The binder covers a largely acidic surface of a DUF1254 domain-containing protein from Notoacmeibacter. Strands presenting tyrosine, asparagine and arginine make up part of this surface, and the rest comes from helical segments and loops rich in aspartate and glutamate.

Target sequence: MRPGLSALIVLAAGSATMPAHASCSQGRAIYHTPISRTELAFVTPEDAAAKTHEVDVRLGALESRAYINPSADLNQPVMTLPYQCPEDDLTEADLDACILYRGVVYALSAGETLRTLPDADKAAATQILLPNFSASLYGNPVLDAIEADGKQGDIFTLSGCGDE

The binder is a 117-residue nanobody with three binding loops, CDR1, CDR2 and CDR3.

Starting sequence: QVQLVESGGGLVQPGGSLRLSCAASRSIYRFYSVGWYRQAPGKERESVASHYGFDYIYYADSVKGRFTISRDNAKNTVYLQMNSLKPEDTAVYYCTTRNLNTRETSWGQGTQVTVSS

Structure prediction before any mutation:
């Protein structure tokens, strides 16, 4: 006596809704984290041949331009986020003192593998990772003074695309 | 606001050398990048070499191994040493800077380099 075979088809919900940003270039990509209102907006670099990136960073009321440069030593591009650096009499020590964040930048593929950040003219990564970004900013007096959102994340998700 | 003055251009035979200088009116530590572009007659302006303030140096493939960018921070001066010059290096060479805070780009007026036998 065999019981009837009930085929229960469970449809796995595919979460891969293609956003309107599928054609966005890395040089115009806008990223957010779900934890805060921090925004990373990539800006097309003036010297595209050098394989650099520039990013407008908003941390609450703080706004600054981050720079991402290749590094042969680290085999990945490195972000440097300055803030309120002196315009005159800037020494190397003064430059180091005005850096809020320095770290390697990774692209993330579909929640699996770390990849190199695409060049500015290539399709934008769906996520980027800034290692230690949250920890580097924790307790920083500059951010305390501007009442930034208390939580920061290290993973940023593509959420928009700038014009031009 | 910042003024850039190039010098050191001229006429040189193939295989020769020139050293270009770019004197800035302000401290070069204020710049995210300082570098050299060139434009040959009838061609697009192209990047040659750039020194980025976080110890990154870029060279165009066409000049790697022949050109060396360097800087003298005390004199606010950037140099381009050009060795083993070829006729295709003939161009007007421009010094450029990019301000660290404002993104503003400044350009010199250019210096002519002519490589001809």

All structures and binding outcomes here are computational estimates, and none has been measured. Residues are numbered sequentially along each chain, without an antibody numbering scheme. Each trial changes the current lead, meaning the best binder design so far, beginning with the starting sequence.

## Trial 1: Gly53 and Asn101

Problem: Gly53 in CDR2 has no steady contact, while Asn101 in CDR3 hydrogen-bonds to target Glu87 and the Cys85 backbone. What follows from changing glycine 53 to isoleucine and asparagine 101 to arginine?

Solution: By the model, this design is more likely to bind, and it becomes the current lead. Ile53 grazes target Asn69. Arg101 keeps the backbone bond, lies against target Glu87 and forms a salt bridge with it. A positive charge plausibly suits this acidic loop, but neither change can be credited separately.

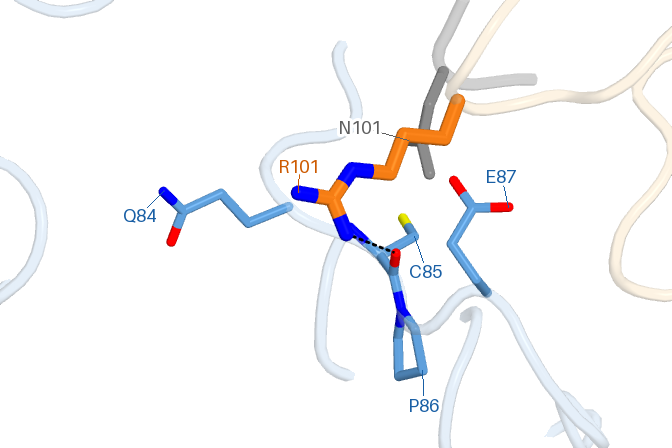
Asparagine 101 to arginine beside target Cys85 and Glu87, with the old side chain gray, the new one orange and target residues blue. The close-ups each come from a single predicted structure, whose polar contacts are dashed; the text goes by what most predictions agree on, which may be fewer bonds.

## Trial 2: Phe54

Problem: Phe54 in CDR2 rests against target Thr80, Leu95 and Arg102. What does changing phenylalanine 54 to threonine do?

Solution: Predicted binding is about as likely as before, and the current lead stays. Thr54 hydrogen-bonds to target Asn69 and the Pro70 backbone, which may offset the lost aromatic packing.

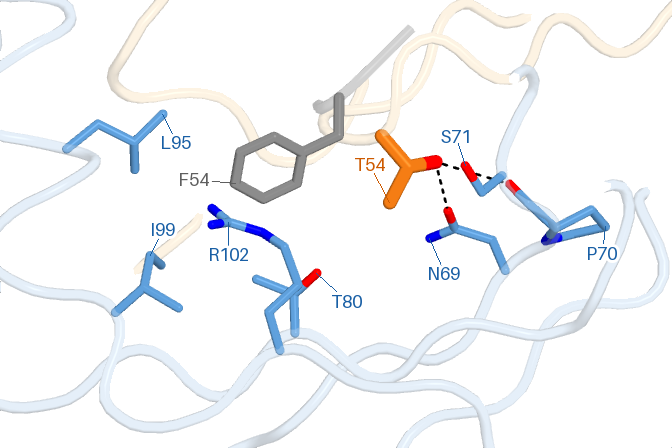
Phenylalanine 54 to threonine, with target Asn69, Pro70, Thr80 and Leu95.

## Trial 3: Tyr29

Problem: Tyr29 in CDR1 lies along target Leu90, Thr91 and Glu92. How does changing tyrosine 29 to phenylalanine turn out?

Solution: The model finds the variant less likely to bind. Phe29 meets target Asp89 instead, the binder shifts, and its Tyr32 loses target Tyr67 and Asn69. The missing hydroxyl may help position the ring on this polar stretch.

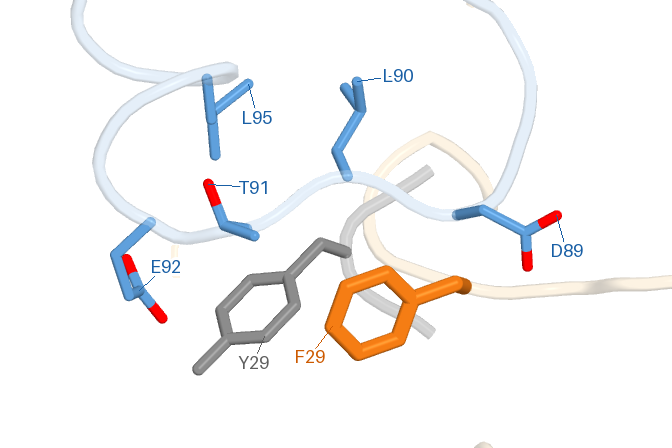
Tyrosine 29 to phenylalanine, with target Asp89 through Glu92.

## Trial 4: Ser27 and Tyr56

Problem: Ser27 in CDR1 touches target Asp89 and hydrogen-bonds to the Leu90 backbone. Tyr56 in CDR2 bonds to the target's Ala50 backbone and covers Thr52, Asn69 and Pro70. What happens on changing serine 27 to leucine and tyrosine 56 to aspartate?

Solution: Binding becomes far less likely in the model. Leu27 has no steady partner, Asp56 forms a salt bridge with target Arg102, and the binder shifts, losing its earlier Tyr29 contacts. Giving up two backbone bonds and a ring probably outweighs the new bridge, though each change's share is unknown.

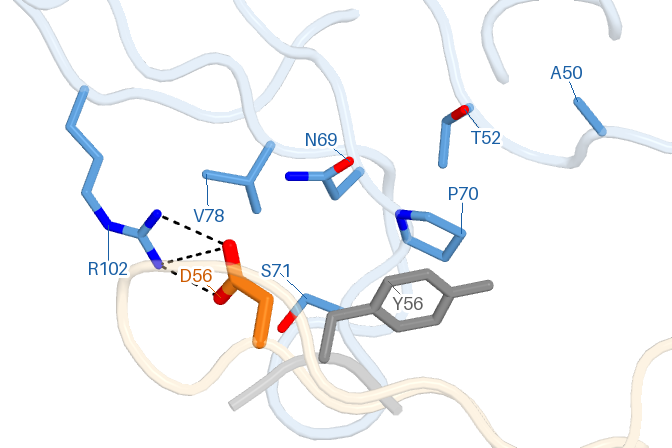
Tyrosine 56 to aspartate, with target Ala50, Asn69, Pro70 and Arg102.

## Trial 5: Tyr52

Problem: Tyr52 in CDR2 sits against target Ala50 and Thr52. What is the effect of changing tyrosine 52 to arginine?

Solution: The variant is far less likely to bind, by the model, which cannot place it reliably. These small, uncharged target residues probably suit a flat ring better than a flexible, charged chain.

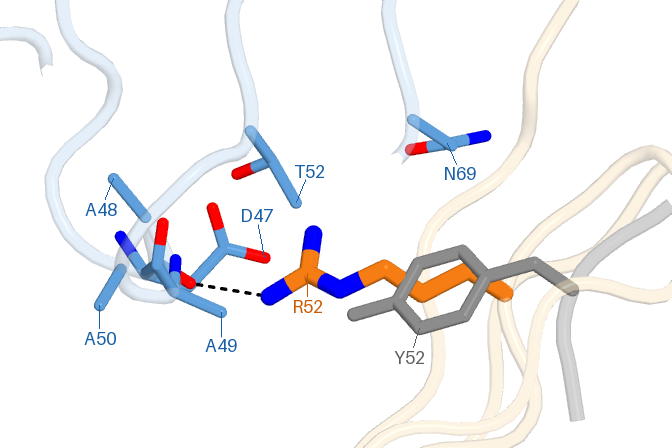
Tyrosine 52 to arginine, with target Asp47, Ala50 and Thr52.

## Trial 6: Ser50

Problem: Ser50 in CDR2 makes no lasting contact with the target. Does changing serine 50 to threonine matter?

Solution: The computed likelihood of binding is essentially unchanged, so the current lead keeps serine. Threonine finds no steady partner either, and its extra methyl group seems tolerated.

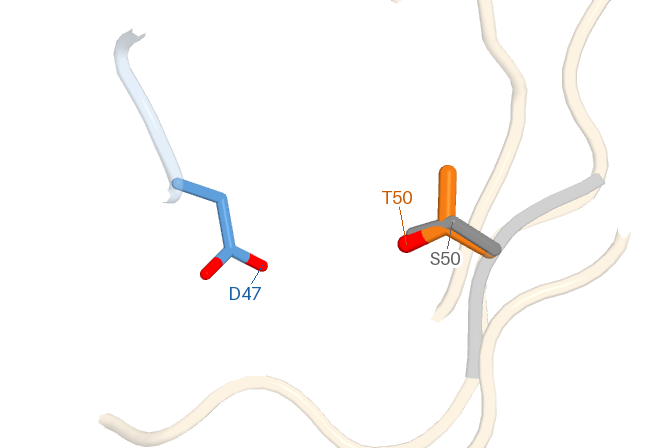
Serine 50 to threonine, with target Asp47.

## Trial 7: Thr102

Problem: Thr102 in CDR3 only brushes target Glu87. What comes of changing threonine 102 to tyrosine?

Solution: The model rates this design less likely to bind. Tyr102 gains a hydrogen bond to target Glu87, and binder Arg103 gains a salt bridge with target Asp56, so the contacts do not explain the decline.

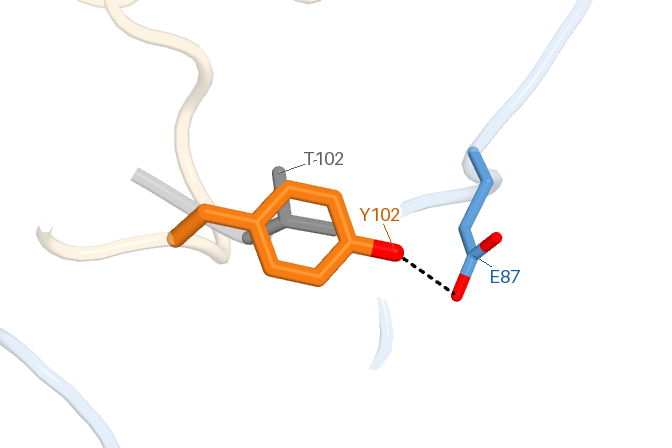
Threonine 102 to tyrosine, with target Glu87.

## Trial 8: Ser27

Problem: Binder Ser27 meets target Asp89 and bonds to the Leu90 backbone. How does the design respond to changing serine 27 to glycine?

Solution: It is predicted to be less likely to bind. Gly27 loses the hydrogen bond and scarcely reaches target Asp89. Serine probably helps fasten CDR1 to this target loop.

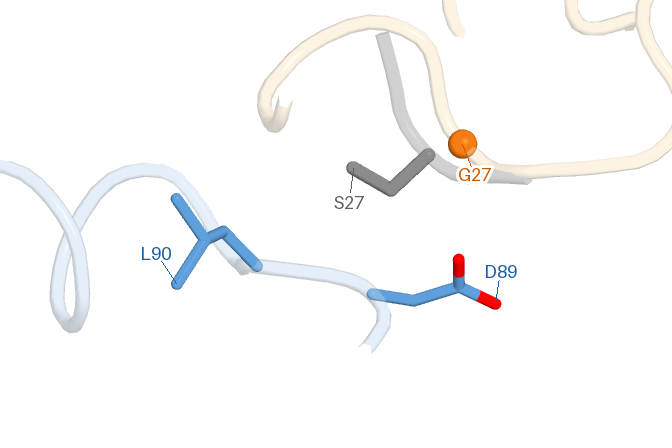
Serine 27 to glycine, with target Asp89 and Leu90.

## Trial 9: Tyr52

Problem: The ring of binder Tyr52 covers target Ala50 and Thr52. What about changing tyrosine 52 to glutamate?

Solution: By the model, binding is far less likely, and no dependable arrangement emerges. Both charges now fare poorly here, suggesting that the uncharged aromatic surface is what matters.

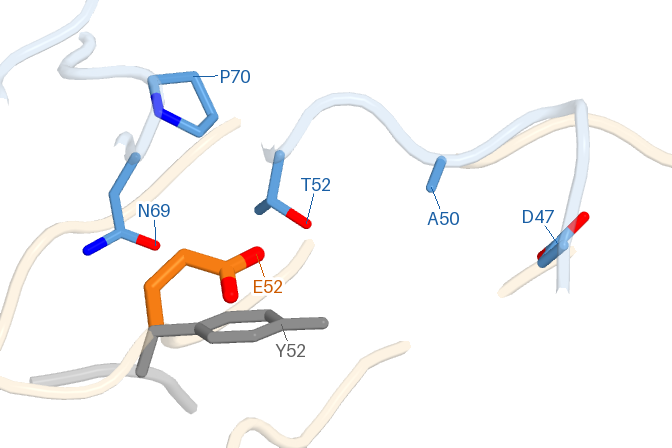
Tyrosine 52 to glutamate, with target Asp47, Ala50 and Thr52.

## Trial 10: Thr102

Problem: Binder Thr102 has just a glancing contact with target Glu87. What does changing threonine 102 to valine, which has a similar shape, do?

Solution: This variant is less likely to bind, according to the model. Val102 still skims target Glu87, while binder Ser27 loses its bond to the target backbone. With tyrosine also disfavored, the position may prefer a small polar residue, though its own contacts do not show why.

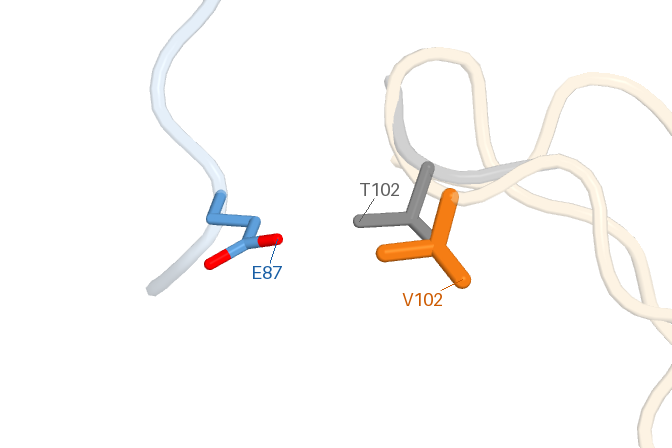
Threonine 102 to valine, with target Glu87.

## Trial 11: Ile53 and Arg98

Problem: Binder Ile53 grazes target Asn69. Arg98 in CDR3 touches target Glu46 and forms a salt bridge with Glu54, close to the target's like-charged Arg65. What follows from changing isoleucine 53 to glycine and arginine 98 to tyrosine?

Solution: The pair makes predicted binding far less likely, with no trustworthy placement. Losing the salt bridge is a plausible cause, but the return to glycine may contribute.

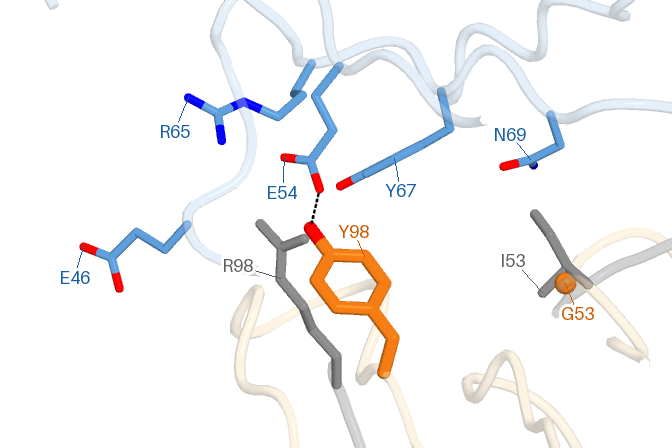
Arginine 98 to tyrosine and isoleucine 53 to glycine, with target Glu46, Glu54, Arg65 and Asn69.

## Trial 12: Arg98

Problem: Binder Arg98 sits among target Glu46, Glu54 and Arg65. What happens on changing arginine 98 to phenylalanine alone?

Solution: The model judges the design far less likely to bind and settles on no clear complex. Attraction to the two glutamates probably outweighs repulsion from target Arg65, and a neutral ring cannot supply it.

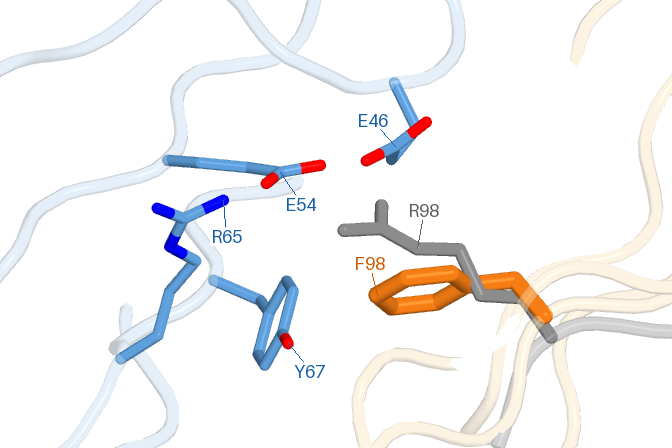
Arginine 98 to phenylalanine, with target Glu46, Glu54, Arg65 and Tyr67.

## Trial 13: Asp55

Problem: Asp55 in CDR2 has no steady partner on the target. How does changing aspartate 55 to methionine turn out?

Solution: The design is more likely to bind, by the model, and becomes the current lead, carrying Ile53 and Arg101 with it. Met55 lightly touches target Pro70, and binder Phe54 trades target Arg102 for Tyr67. With so little direct contact, the benefit may come from removing a negative charge near an acidic target.

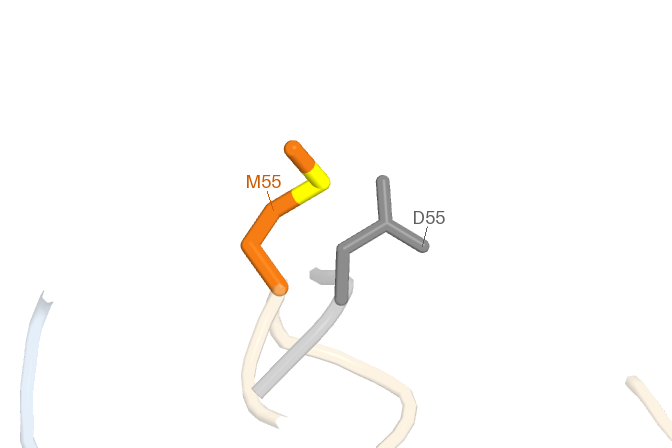
Aspartate 55 to methionine, with no target residue close enough to be drawn.

## Trial 14: Tyr58

Problem: Tyr58 in CDR2 leans on target Ala49 and Ala50, both helical. What is the effect of changing tyrosine 58 to histidine?

Solution: Modelled binding becomes less likely. His58 keeps both contacts and adds a hydrogen bond to the target's Ala49 backbone. However, binder Tyr37 loses its bond to target Asp47, and binder Phe54 loses target Tyr67 and Leu95. The larger ring may seat the surrounding interface better.

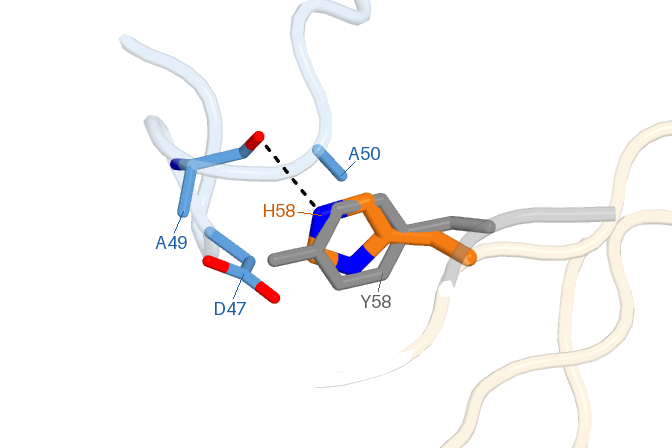
Tyrosine 58 to histidine, with target Asp47, Ala49 and Ala50.

## Trial 15: Arg26 and Tyr58

Problem: Arg26 in CDR1 forms a salt bridge with target Asp88, and binder Tyr58 covers target Ala49 and Ala50. What comes of changing arginine 26 to asparagine and tyrosine 58 to lysine?

Solution: The result is far less likely to bind in the model, and its position on the target is uncertain. A charge pair and an aromatic contact go together, so either loss or both could be responsible.

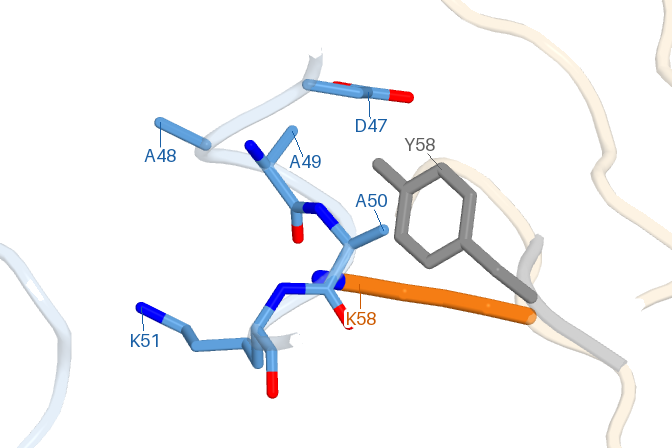
Tyrosine 58 to lysine, overlaid on the earlier design's pose, with target Ala49 and Ala50.

## Trial 16: Tyr29 and Arg101

Problem: Binder Tyr29 contacts target Leu90, Thr91 and Glu92, while binder Arg101 pairs with target Glu87. What about changing tyrosine 29 to phenylalanine and arginine 101 to glutamine?

Solution: By the model, binding is far less likely, and no convincing complex forms. Phe29 alone is unfavorable in trial 3, and losing the charge may compound that, although the glutamine is not tested separately.

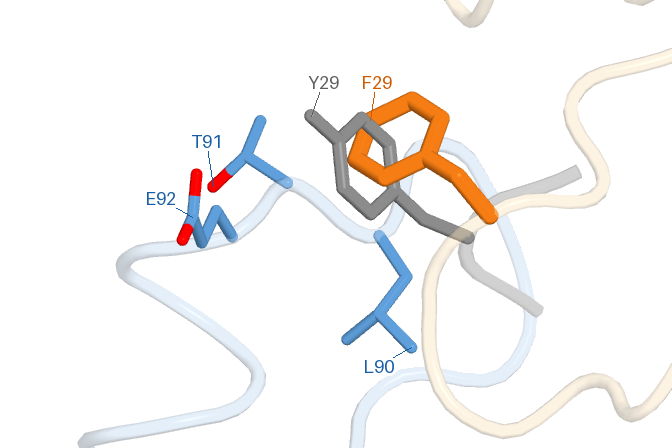
Tyrosine 29 to phenylalanine, overlaid on the earlier design's pose, with target Leu90, Thr91 and Glu92.

## Trial 17: Arg98 and Arg101

Problem: In the current lead, Arg98 forms salt bridges with target Glu46 and Glu54, and Arg101 with target Glu87. What follows from changing arginine 98 to tyrosine and arginine 101 to glutamine?

Solution: This design is computed to be far less likely to bind and cannot be positioned with confidence. CDR3 loses two positive charges facing glutamates, a likely cause that fits the other replacements of Arg98.

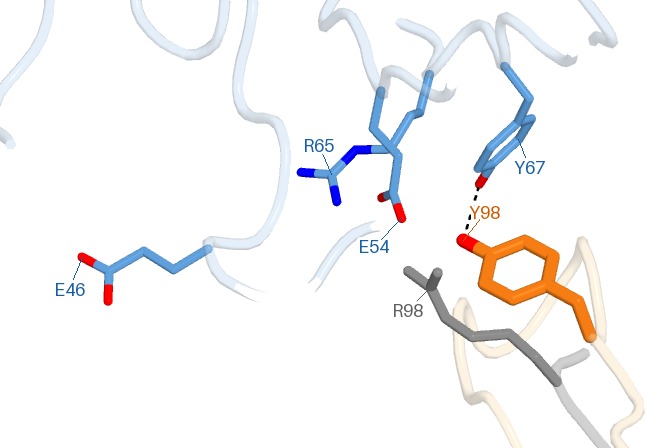
Arginine 98 to tyrosine, with target Glu46, Glu54, Arg65 and Tyr67.

## Trial 18: Arg30

Problem: Arg30 in CDR1 hydrogen-bonds to the target's Glu87 backbone and forms a salt bridge with Asp88. What does changing arginine 30 to glycine do?

Solution: The model finds the variant more likely to bind, making it the current lead. Gly30 just brushes target Leu90. Binder Asn99 now bonds to the target's Glu87 backbone and binder Thr102 settles against that residue, while the salt bridges from Arg98 to target Glu46 and Arg101 to target Glu87 disappear. Glycine may leave CDR3 more room, but the contacts do not clearly explain the gain.

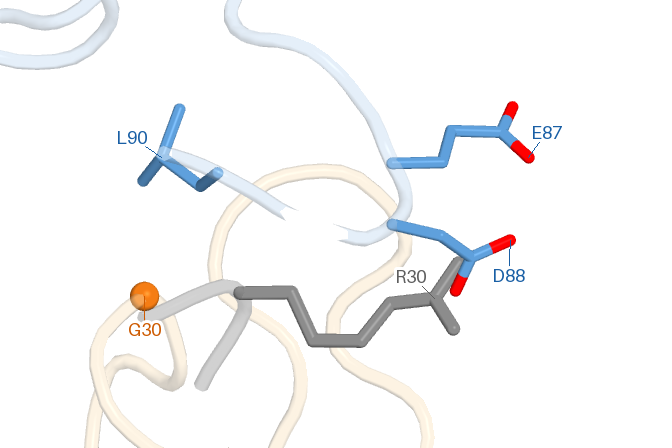
Arginine 30 to glycine, with target Glu87, Asp88 and Leu90.

## What this target wants from a binder

The best design combines arginine 30 to glycine, glycine 53 to isoleucine, aspartate 55 to methionine and asparagine 101 to arginine. By the model, it is far more likely to bind than the starting design, and its interface is confidently predicted.

Final sequence: QVQLVESGGGLVQPGGSLRLSCAASRSIYGFYSVGWYRQAPGKERESVASHYIFMYIYYADSVKGRFTISRDNAKNTVYLQMNSLKPEDTAVYYCTTRNLRTRETSWGQGTQVTVSS

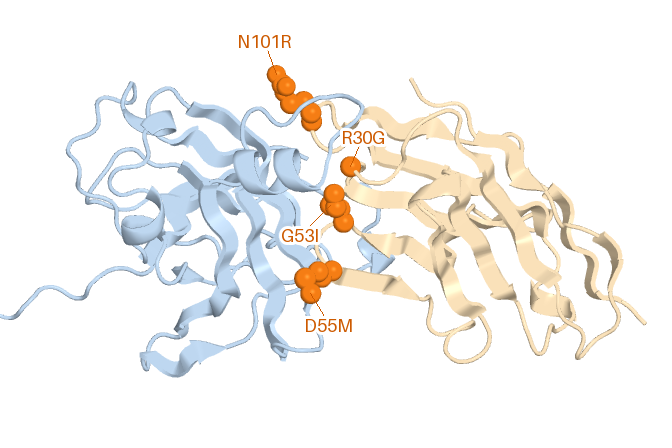
The whole final complex, with the target pale blue, the binder pale orange and side chains that differ from the start as orange spheres.

The predictions favor tyrosines at binder positions 52, 56 and 58, covering target Ala49, Ala50, Thr52, Asn69 and Pro70, although Tyr56 is tested only in a pair. In CDR3 they favor Arg98 facing target Glu46 and Glu54, and the small, polar Thr102. Arg101 along the target's Gln84 to Glu87 loop is favored together with Ile53, which ends up against target Leu95. In CDR1, the hydroxyl-bearing Ser27 and Tyr29 are preferred. Untested contacts also contribute to the modelled interface, including binder Tyr32 and Leu100 on target Tyr67, and framework Tyr37 and Ser47 on target Asp47.

Binder position 54 tolerates threonine, as does 50, while methionine is favored over aspartate at 55 and glycine over arginine at 30. The predictions disfavor either charge at 52, histidine at 58, aromatic rings at 98, and tyrosine or valine at 102. Even on this acidic surface, they favor positive charge only in particular places, and an added hydrogen bond or salt bridge does not by itself make predicted binding more likely.